Nanobody mutations against a Streptomyces phosphopantetheine-binding protein

The nanobody covered a patch of short helices and adjoining loops on a phosphopantetheine-binding protein from Streptomyces. Aromatic and aliphatic side chains lay there among polar groups, with an aspartate and an arginine supplying opposite charges. All structures and effects on binding described here came from a model, and none was measured.

Target sequence: MTALVKEISELWGEYLDGCEVGADDDFFALGGNSLIGIRIIDRVTRDYGVELSVRDFYLAQTPARVAELIEQGRAQR

Starting nanobody sequence: QVQLVESGGGLVQAGGSLRLSCAASGSIFDILEMGWYRQAPGKQRELVAAIYLGGTINYADSVKGRFTISRDNAKNTVYLQMNSLKPGDTAVYYCNLVELVGDLLRIYWGQGTQVTVSS

Folding the sequences together gives this model.
Amino acid sequence: MTALVKEISELWGEYLDGCEVGADDDFFALGGNSLIGIRIIDRVTRDYGVELSVRDFYLAQTPARVAELIEQGRAQR
Amino acid sequence: QVQLVESGGGLVQAGGSLRLSCAASGSIFDILEMGWYRQAPGKQRELVAAIYLGGTINYADSVKGRFTISRDNAKNTVYLQMNSLKPGDTAVYYCNLVELVGDLLRIYWGQGTQVTVSS
Repeated sequence: MTALVKEISELWGEYLDGCEVGADDDFFALGGNSLIGIRIIDRVTRDYGVELSVRDFYLAQTPARVAELIEQGRAQR
Repeated sequence: QVQLVESGGGLVQAGGSLRLSCAASGSIFDILEMGWYRQAPGKQRELVAAIYLGGTINYADSVKGRFTISRDNAKNTVYLQMNSLKPGDTAVYYCNLVELVGDLLRIYWGQGTQVTVSS
């Protein structure tokens, strides 16, 4: 698990009542929703400088996949 | 705009079953989620079940194993099969749809359908 995946997993835990979040845990299965999702997207923009689309976030579902999107966004700068 | 029309509510004895339907119509773009919430008098509205973009389904703990949500994408319709109903399931059930239009979320609710479970 990369450092970024671990950071994203911890970020999700902050917004999901402090639950422990694994790299492959589904945001929505853990109780996430659209409003929490938008807050996470905004936080990712602030912390990593990458704007995730809402649609891509919904399709990614897991910290590992979100981290991949962030790395792709950084690489395309 | 999206309109949501619920049906299938009613009165049923404990242990019985009901199937709720919710049809979405109008100008629909990217649907991010569809689902069901319920609200009993004097209580906060709570999630019952939802289907999210990508296929994940989430159920409230109180209904797991008894309720099943499903979706017919061709009809933009979501269903809630409710089995083994209990008096505690009595509530107004609301259909919910969240869509993405450009960068904006649009959240829609139906008018609600009453479900009453008698002991």

Residues are numbered sequentially along each chain, without an antibody numbering scheme. Every mutation was in the binder, and each variant was built on and compared with the template, meaning the best design up to that point.

1. The D103N mutation was predicted to leave affinity about the same. This CDR3 position had no steady contact with the target as either aspartate or asparagine, so removing its charge apparently mattered little in this design. The starting sequence remained the template.

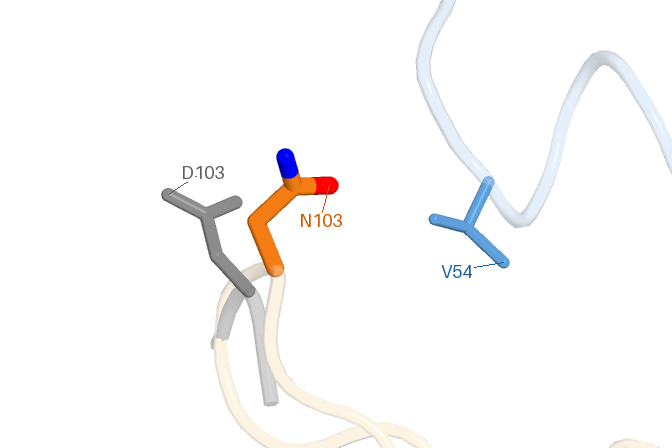
D103N near target V54, with the old side chain in gray, the new one in orange and target residues in blue. These views use one predicted model apiece and draw its polar contacts as dashes; a bond that most other predictions lack is treated as absent in the text.

2. With Y52W, predicted binding deteriorated relative to the template. Binder Y52, in CDR2, had packed against target F28, whereas the tryptophan variant could not be placed with confidence. The larger double ring may have fitted poorly where a single ring had sat, and the tyrosine was kept.

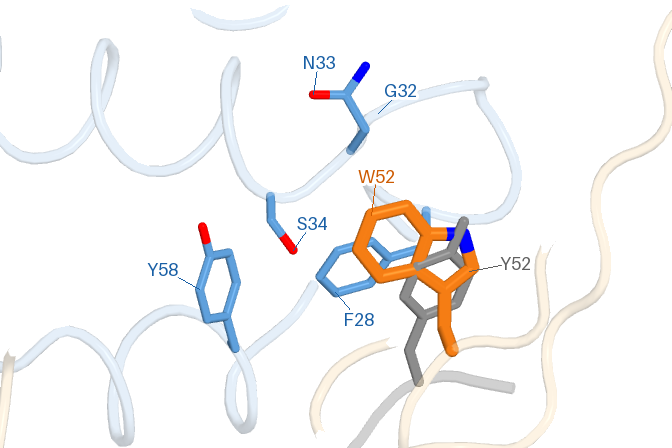
Y52W with target F28, G32, N33, S34 and Y58.

3. Under L32Y+L53S+T56S, modelled binding fell sharply. Binder L32 in CDR1 had rested on target Y58, and binder L53 in CDR2 on target R55, Y58 and L59. Binder T56, also in CDR2, had hydrogen-bonded to target D26 and Q61 while touching D26, F28 and A29. The variant had no reliable pose and was dropped. Both serines removed nonpolar surface and the tyrosine added bulk, but their effects could not be separated.

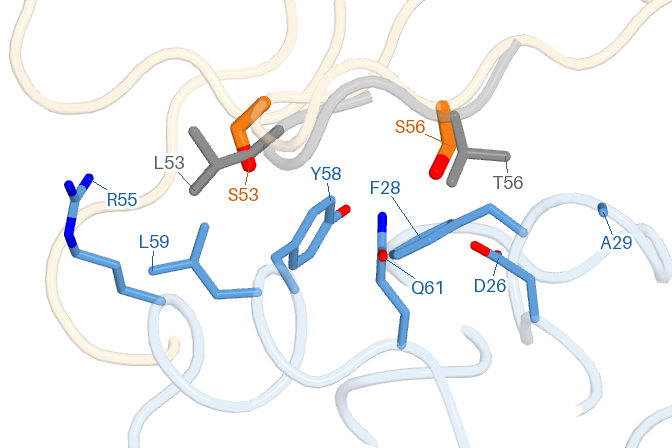
T56S and L53S laid onto the template's pose, with target D26, F28, A29, R55, Y58, L59 and Q61.

4. Computationally, the binder carrying D30E bound comparably to the template. Glutamate preserved this CDR1 position's salt bridge with target R55, and its longer chain also packed against the arginine. Binder L53 lost its own contact with R55, so the gain and loss may have cancelled. The template was unchanged.

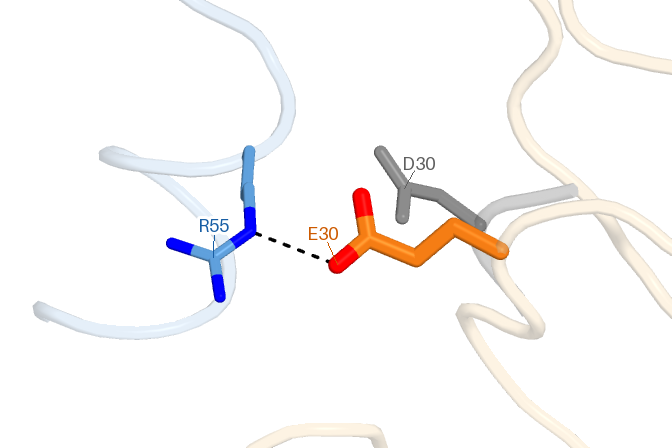
D30E beside target R55.

5. E33T probably impaired binding, according to the model. Binder E33, in CDR1, had only grazed target S34 and Y58, yet the threonine variant lacked a dependable pose. Such faint contacts did not explain the loss, though the glutamate's reach or charge may have mattered. E33 stayed.

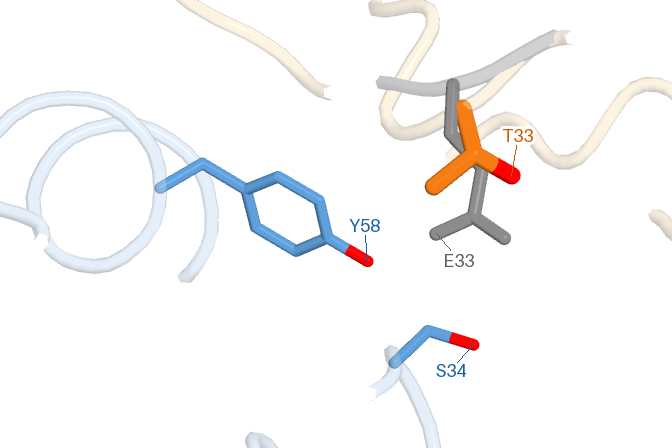
E33T laid onto the template's pose, with target S34 and Y58.

6. The T56Y mutation compromised predicted affinity and was discarded. The binder's threonine had combined hydrogen bonds to target D26 and Q61 with close packing on D26, F28 and A29. With tyrosine the binding geometry became uncertain. Its hydroxyl sits at the far end of a ring, and probably could not replace one held close to the backbone.

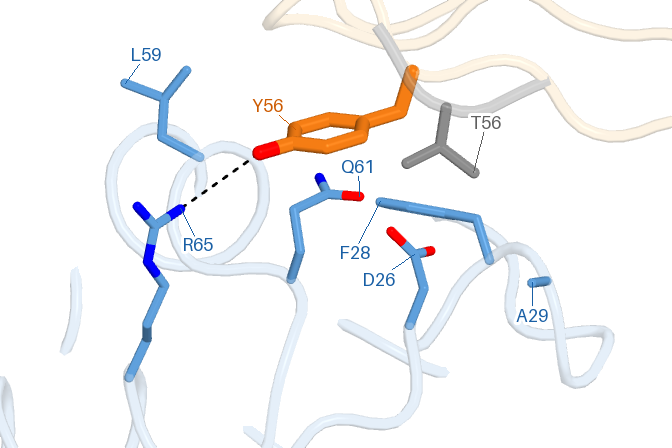
T56Y with target D26, F28, A29, L59, Q61 and R65.

7. With E99D+L105I, both in CDR3, computed binding improved, and this variant became the template. Binder position 99 had no steady target contact before or after, and binder I105 packed against target S34 and I38 just as the leucine had. The contacts therefore left the gain unexplained. A better fit of the branched isoleucine or a subtle change in the loop was possible, but neither mutation was tried alone.

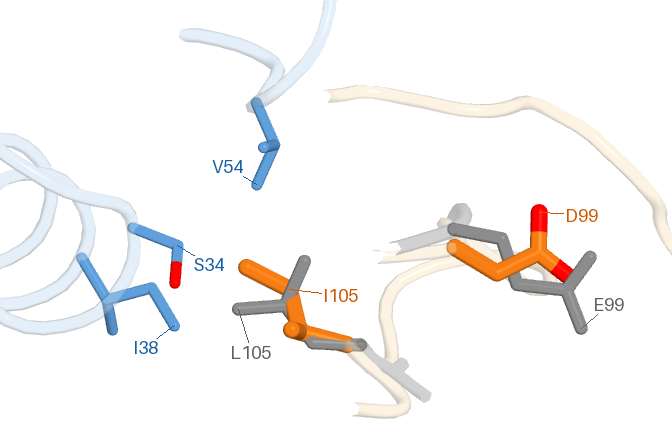
L105I and E99D with target S34, I38 and V54.

8. Predicted binding went down steeply with L32I+Y52K. In the template, binder L32 lay against target V54 and Y58, and binder Y52 against target F28. No trustworthy pose emerged for the variant, which was set aside. Lysine replaced a ring with a flexible, charged chain, and isoleucine moved a branch nearer the backbone; either could have disturbed the nonpolar packing.

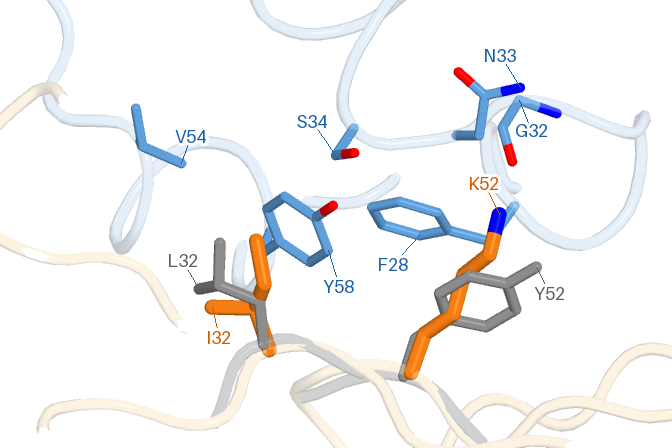
Y52K and L32I laid onto the template's pose, with target F28, G32, N33, S34, V54 and Y58.

9. The binder carrying D30E+N58K+L104A compared favorably with the template in the calculations and replaced it. Binder N58, in CDR2, had hydrogen-bonded to the backbone of target F28; the longer lysine bonded to the backbone of A29 instead and packed against A29 and G31. Binder E30 again kept the salt bridge and added packing on target R55, which binder L53 ceased to touch. Binder position 104, in CDR3, had no steady contact in either form. Since D30E alone had been neutral, the lysine was a plausible contributor, although this variant did not isolate it.

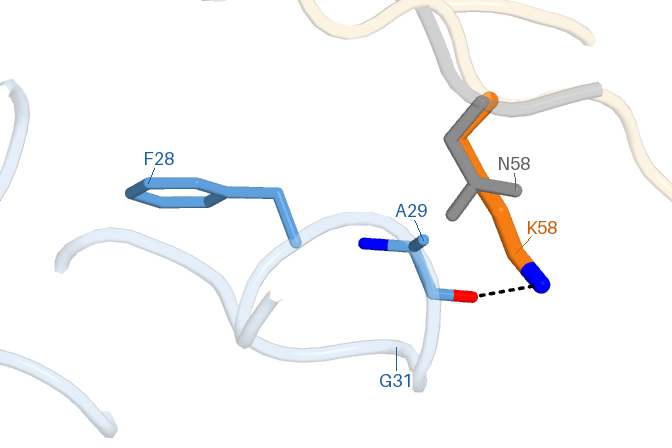
N58K with target F28, A29 and G31.

10. E30L+L32P was expected to impair binding severely. Binder E30 had paired with and packed against target R55, while binder L32 had sat on target Y58. The variant's placement was unreliable, and it was not kept. Leucine cannot form a salt bridge, and proline both shortens the side chain and restricts the backbone, so CDR1 may have suffered in two ways.

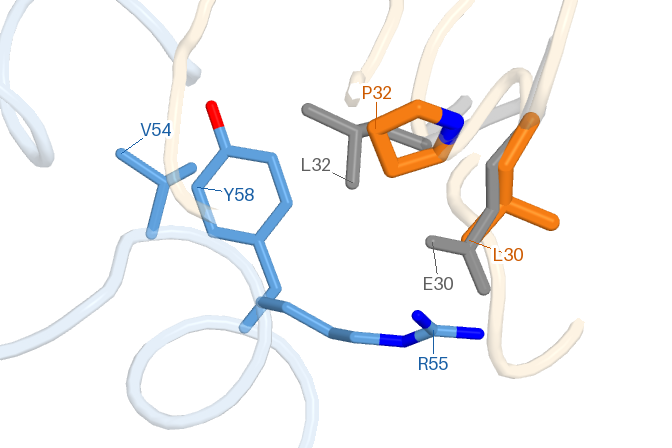
L32P and E30L with target V54, R55 and Y58.

11. The L53S mutation greatly reduced predicted affinity. The binder's leucine had packed against target Y58 and L59, and with serine the model could not settle on a pose. A small polar side chain presumably left that hydrophobic patch uncovered. This single mutation suggested that L53S could also have sufficed for the loss in variant 3. L53 was retained.

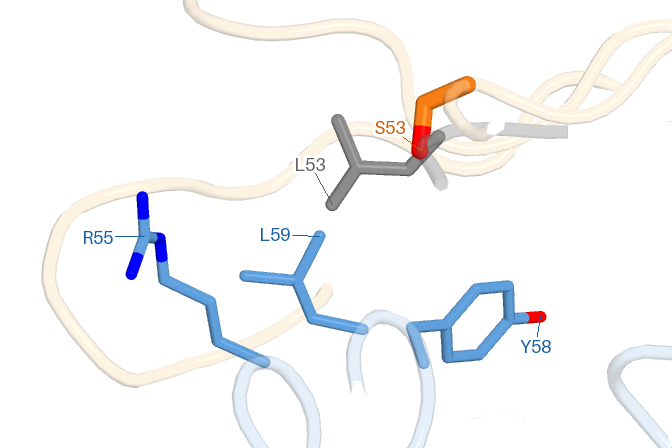
L53S with target R55, Y58 and L59.

12. With E30D+L100I, modelled binding deteriorated markedly, and the template stood. Binder D30 kept the salt bridge to target R55 but lost the packing, while binder I100 in CDR3 touched target V54 and R55 as the leucine had. Elsewhere, binder L32, E33 and V98 gained contacts with target S34. Binder E33 lost a hydrogen bond to target Y58, binder L53 lost its packing on that ring, and binder T56 came away from target F28. The interface seemed to have shifted off the aromatic residues, though neither mutation could be singled out.

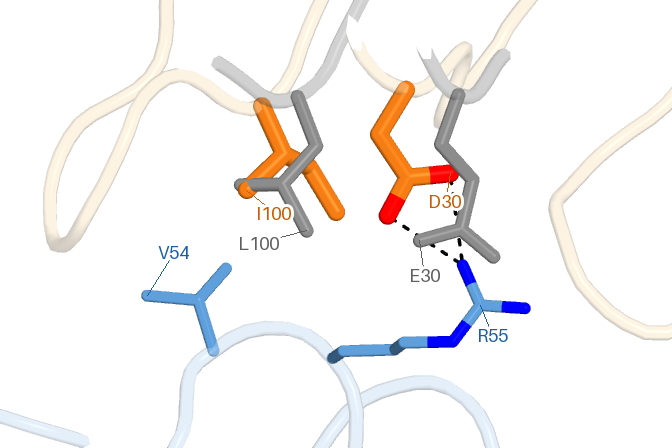
L100I and E30D with target V54 and R55.

13. With E33Y+L53D, computed binding dropped a long way. Binder E33 had been hydrogen-bonded to target Y58, and binder L53 had covered target Y58 and L59. The variant gave no credible pose and was dropped. A carboxylate would suit that nonpolar patch poorly, consistent with L53S, and a tyrosine may not have reproduced the glutamate's hydrogen bond.

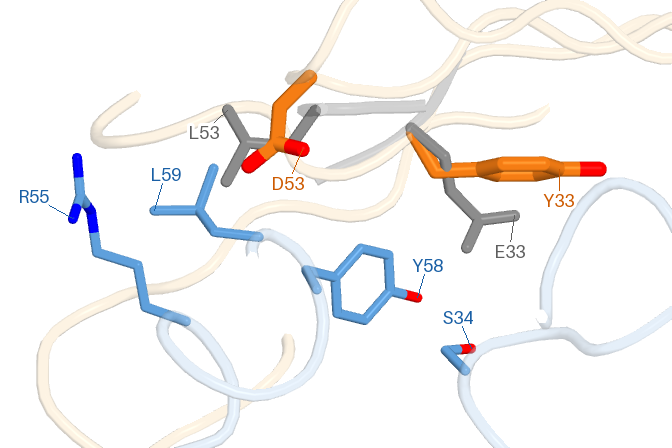
E33Y and L53D laid onto the template's pose, with target S34, R55, Y58 and L59.

14. Computationally, the binder carrying E30D+L53I bound far less well than the template and was rejected. Binder D30 again held the salt bridge without packing on target R55. Binder I53 touched target R55 as well as Y58 and L59, but binder T56 lost its packing on target F28 and A29. Isoleucine's different branching may have displaced CDR2, although the return to aspartate could also have contributed.

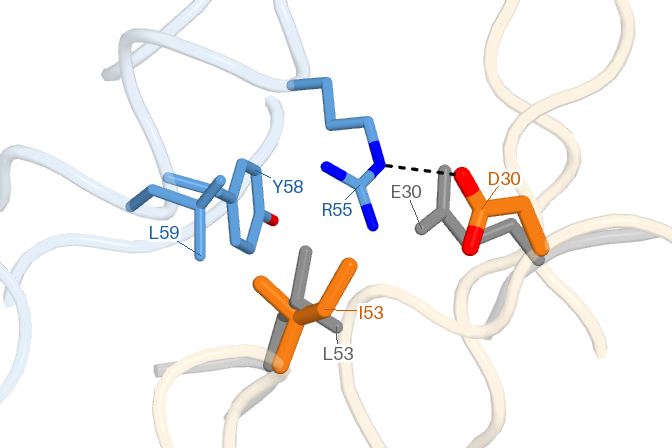
L53I and E30D with target R55, Y58 and L59.

15. G54T+V98Q probably made little difference to predicted binding. Both positions had only brushed the target. Binder T54 in CDR2 now packed against target L59 and Q61 and hydrogen-bonded to Q61, and binder Q98 in CDR3 hydrogen-bonded to target S34. Binder D103 also reached target S53 and V54, but binder T56 lost contact with target F28. That loss, or the cost of stripping water from polar groups, may have offset the additions. Neither mutation was carried forward.

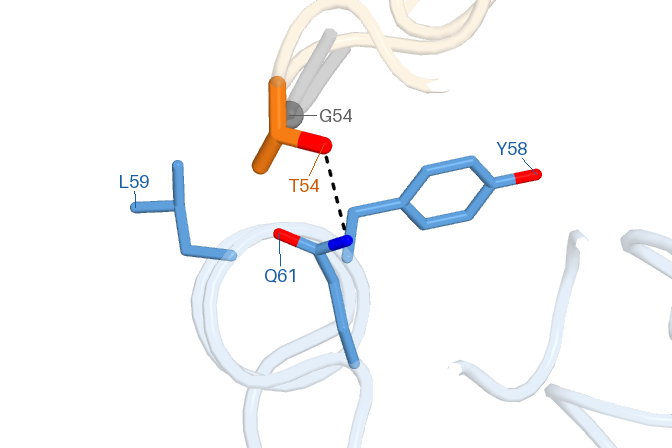
G54T with target Y58, L59 and Q61.

16. The E30D+L32I+L100Y mutations badly compromised predicted affinity and were not adopted. Binder E30 had engaged target R55, binder L32 target Y58, and binder L100 target V54 and R55. The variant could not be positioned reliably. Shortening one side chain, rebranching another and enlarging the third may together have spoiled the fit along this helix, with no way to apportion the effect.

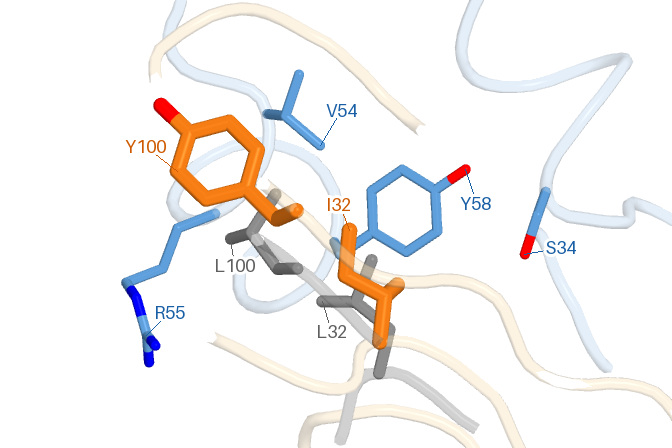
L32I and L100Y with target S34, V54, R55 and Y58.

17. With L32F, predicted binding was far weaker than the template's. The binder's leucine had packed against target Y58, and phenylalanine left the pose unresolved despite being hydrophobic too. Together with the variants containing tyrosine, isoleucine or proline here, this suggested a space that suited leucine's particular shape. L32 stayed.

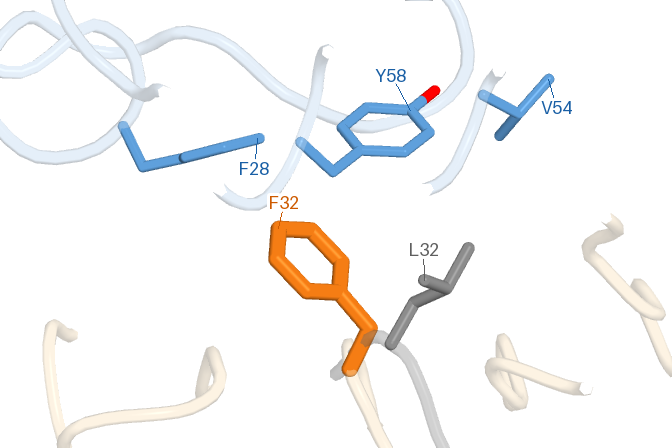
L32F with target F28, V54 and Y58.

18. With D103N, modelled binding went up, and the mutation was kept. In this template binder D103 just reached target V54; the asparagine packed against it and hydrogen-bonded to its backbone. An amide can donate a hydrogen bond, which a charged carboxylate cannot, and is easier to bury beside a valine. The same mutation had been neutral in variant 1, so the intervening changes, including neighboring L104A and L105I, may have brought the loop within reach.

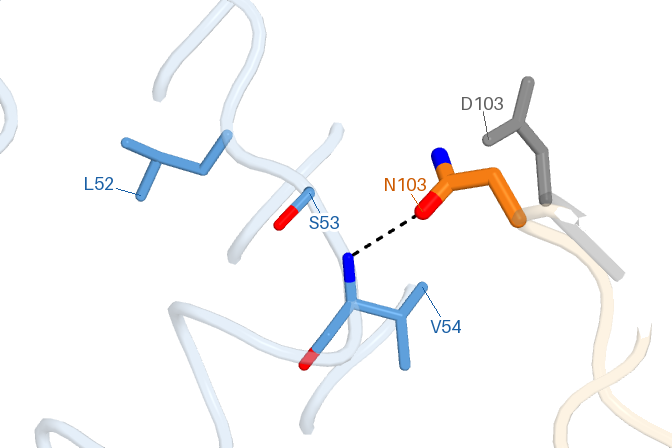
D103N with target L52, S53 and V54.

The best design overall carried D30E+N58K+E99D+D103N+L104A+L105I. It was predicted to bind far better than the starting nanobody, with moderate confidence in the modelled interface.

Final sequence: QVQLVESGGGLVQAGGSLRLSCAASGSIFEILEMGWYRQAPGKQRELVAAIYLGGTIKYADSVKGRFTISRDNAKNTVYLQMNSLKPGDTAVYYCNLVDLVGNAIRIYWGQGTQVTVSS

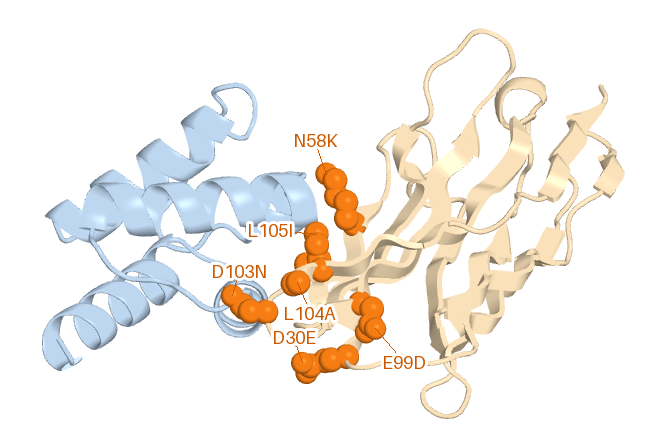
The final complex, with the target in pale blue, the binder in pale orange and side chains differing from the start as orange spheres.

The predictions favored closely fitted nonpolar packing on the target's aromatic residues: binder L32 on target Y58, binder L53 on target Y58 and L59, and binder Y52 on target F28. Around these they favored an acidic residue at binder 30 for target R55, with glutamate adding packing, and binder E33 bonding to target Y58 and the S34 backbone. The compact binder T56 suited target D26 and Q61, and binder K58 reached the backbone of target A29. In CDR3, the preferred design placed L100 on target V54 and R55, a neutral amide at 103 by the V54 backbone, and aliphatic V98, I105 and I107 against target S34, I38 and L35.

The predictions disfavored larger rings at binder 32, 52 and 56, small polar or charged residues at 53, and replacement of E33. Even leucine-to-isoleucine swaps at 32, 53 and 100 appeared only in much poorer variants, though always alongside other mutations. Extra hydrogen bonds did not guarantee a computed gain, and every improvement left binder L32, E33, Y52, L53, T56 and L100 in place.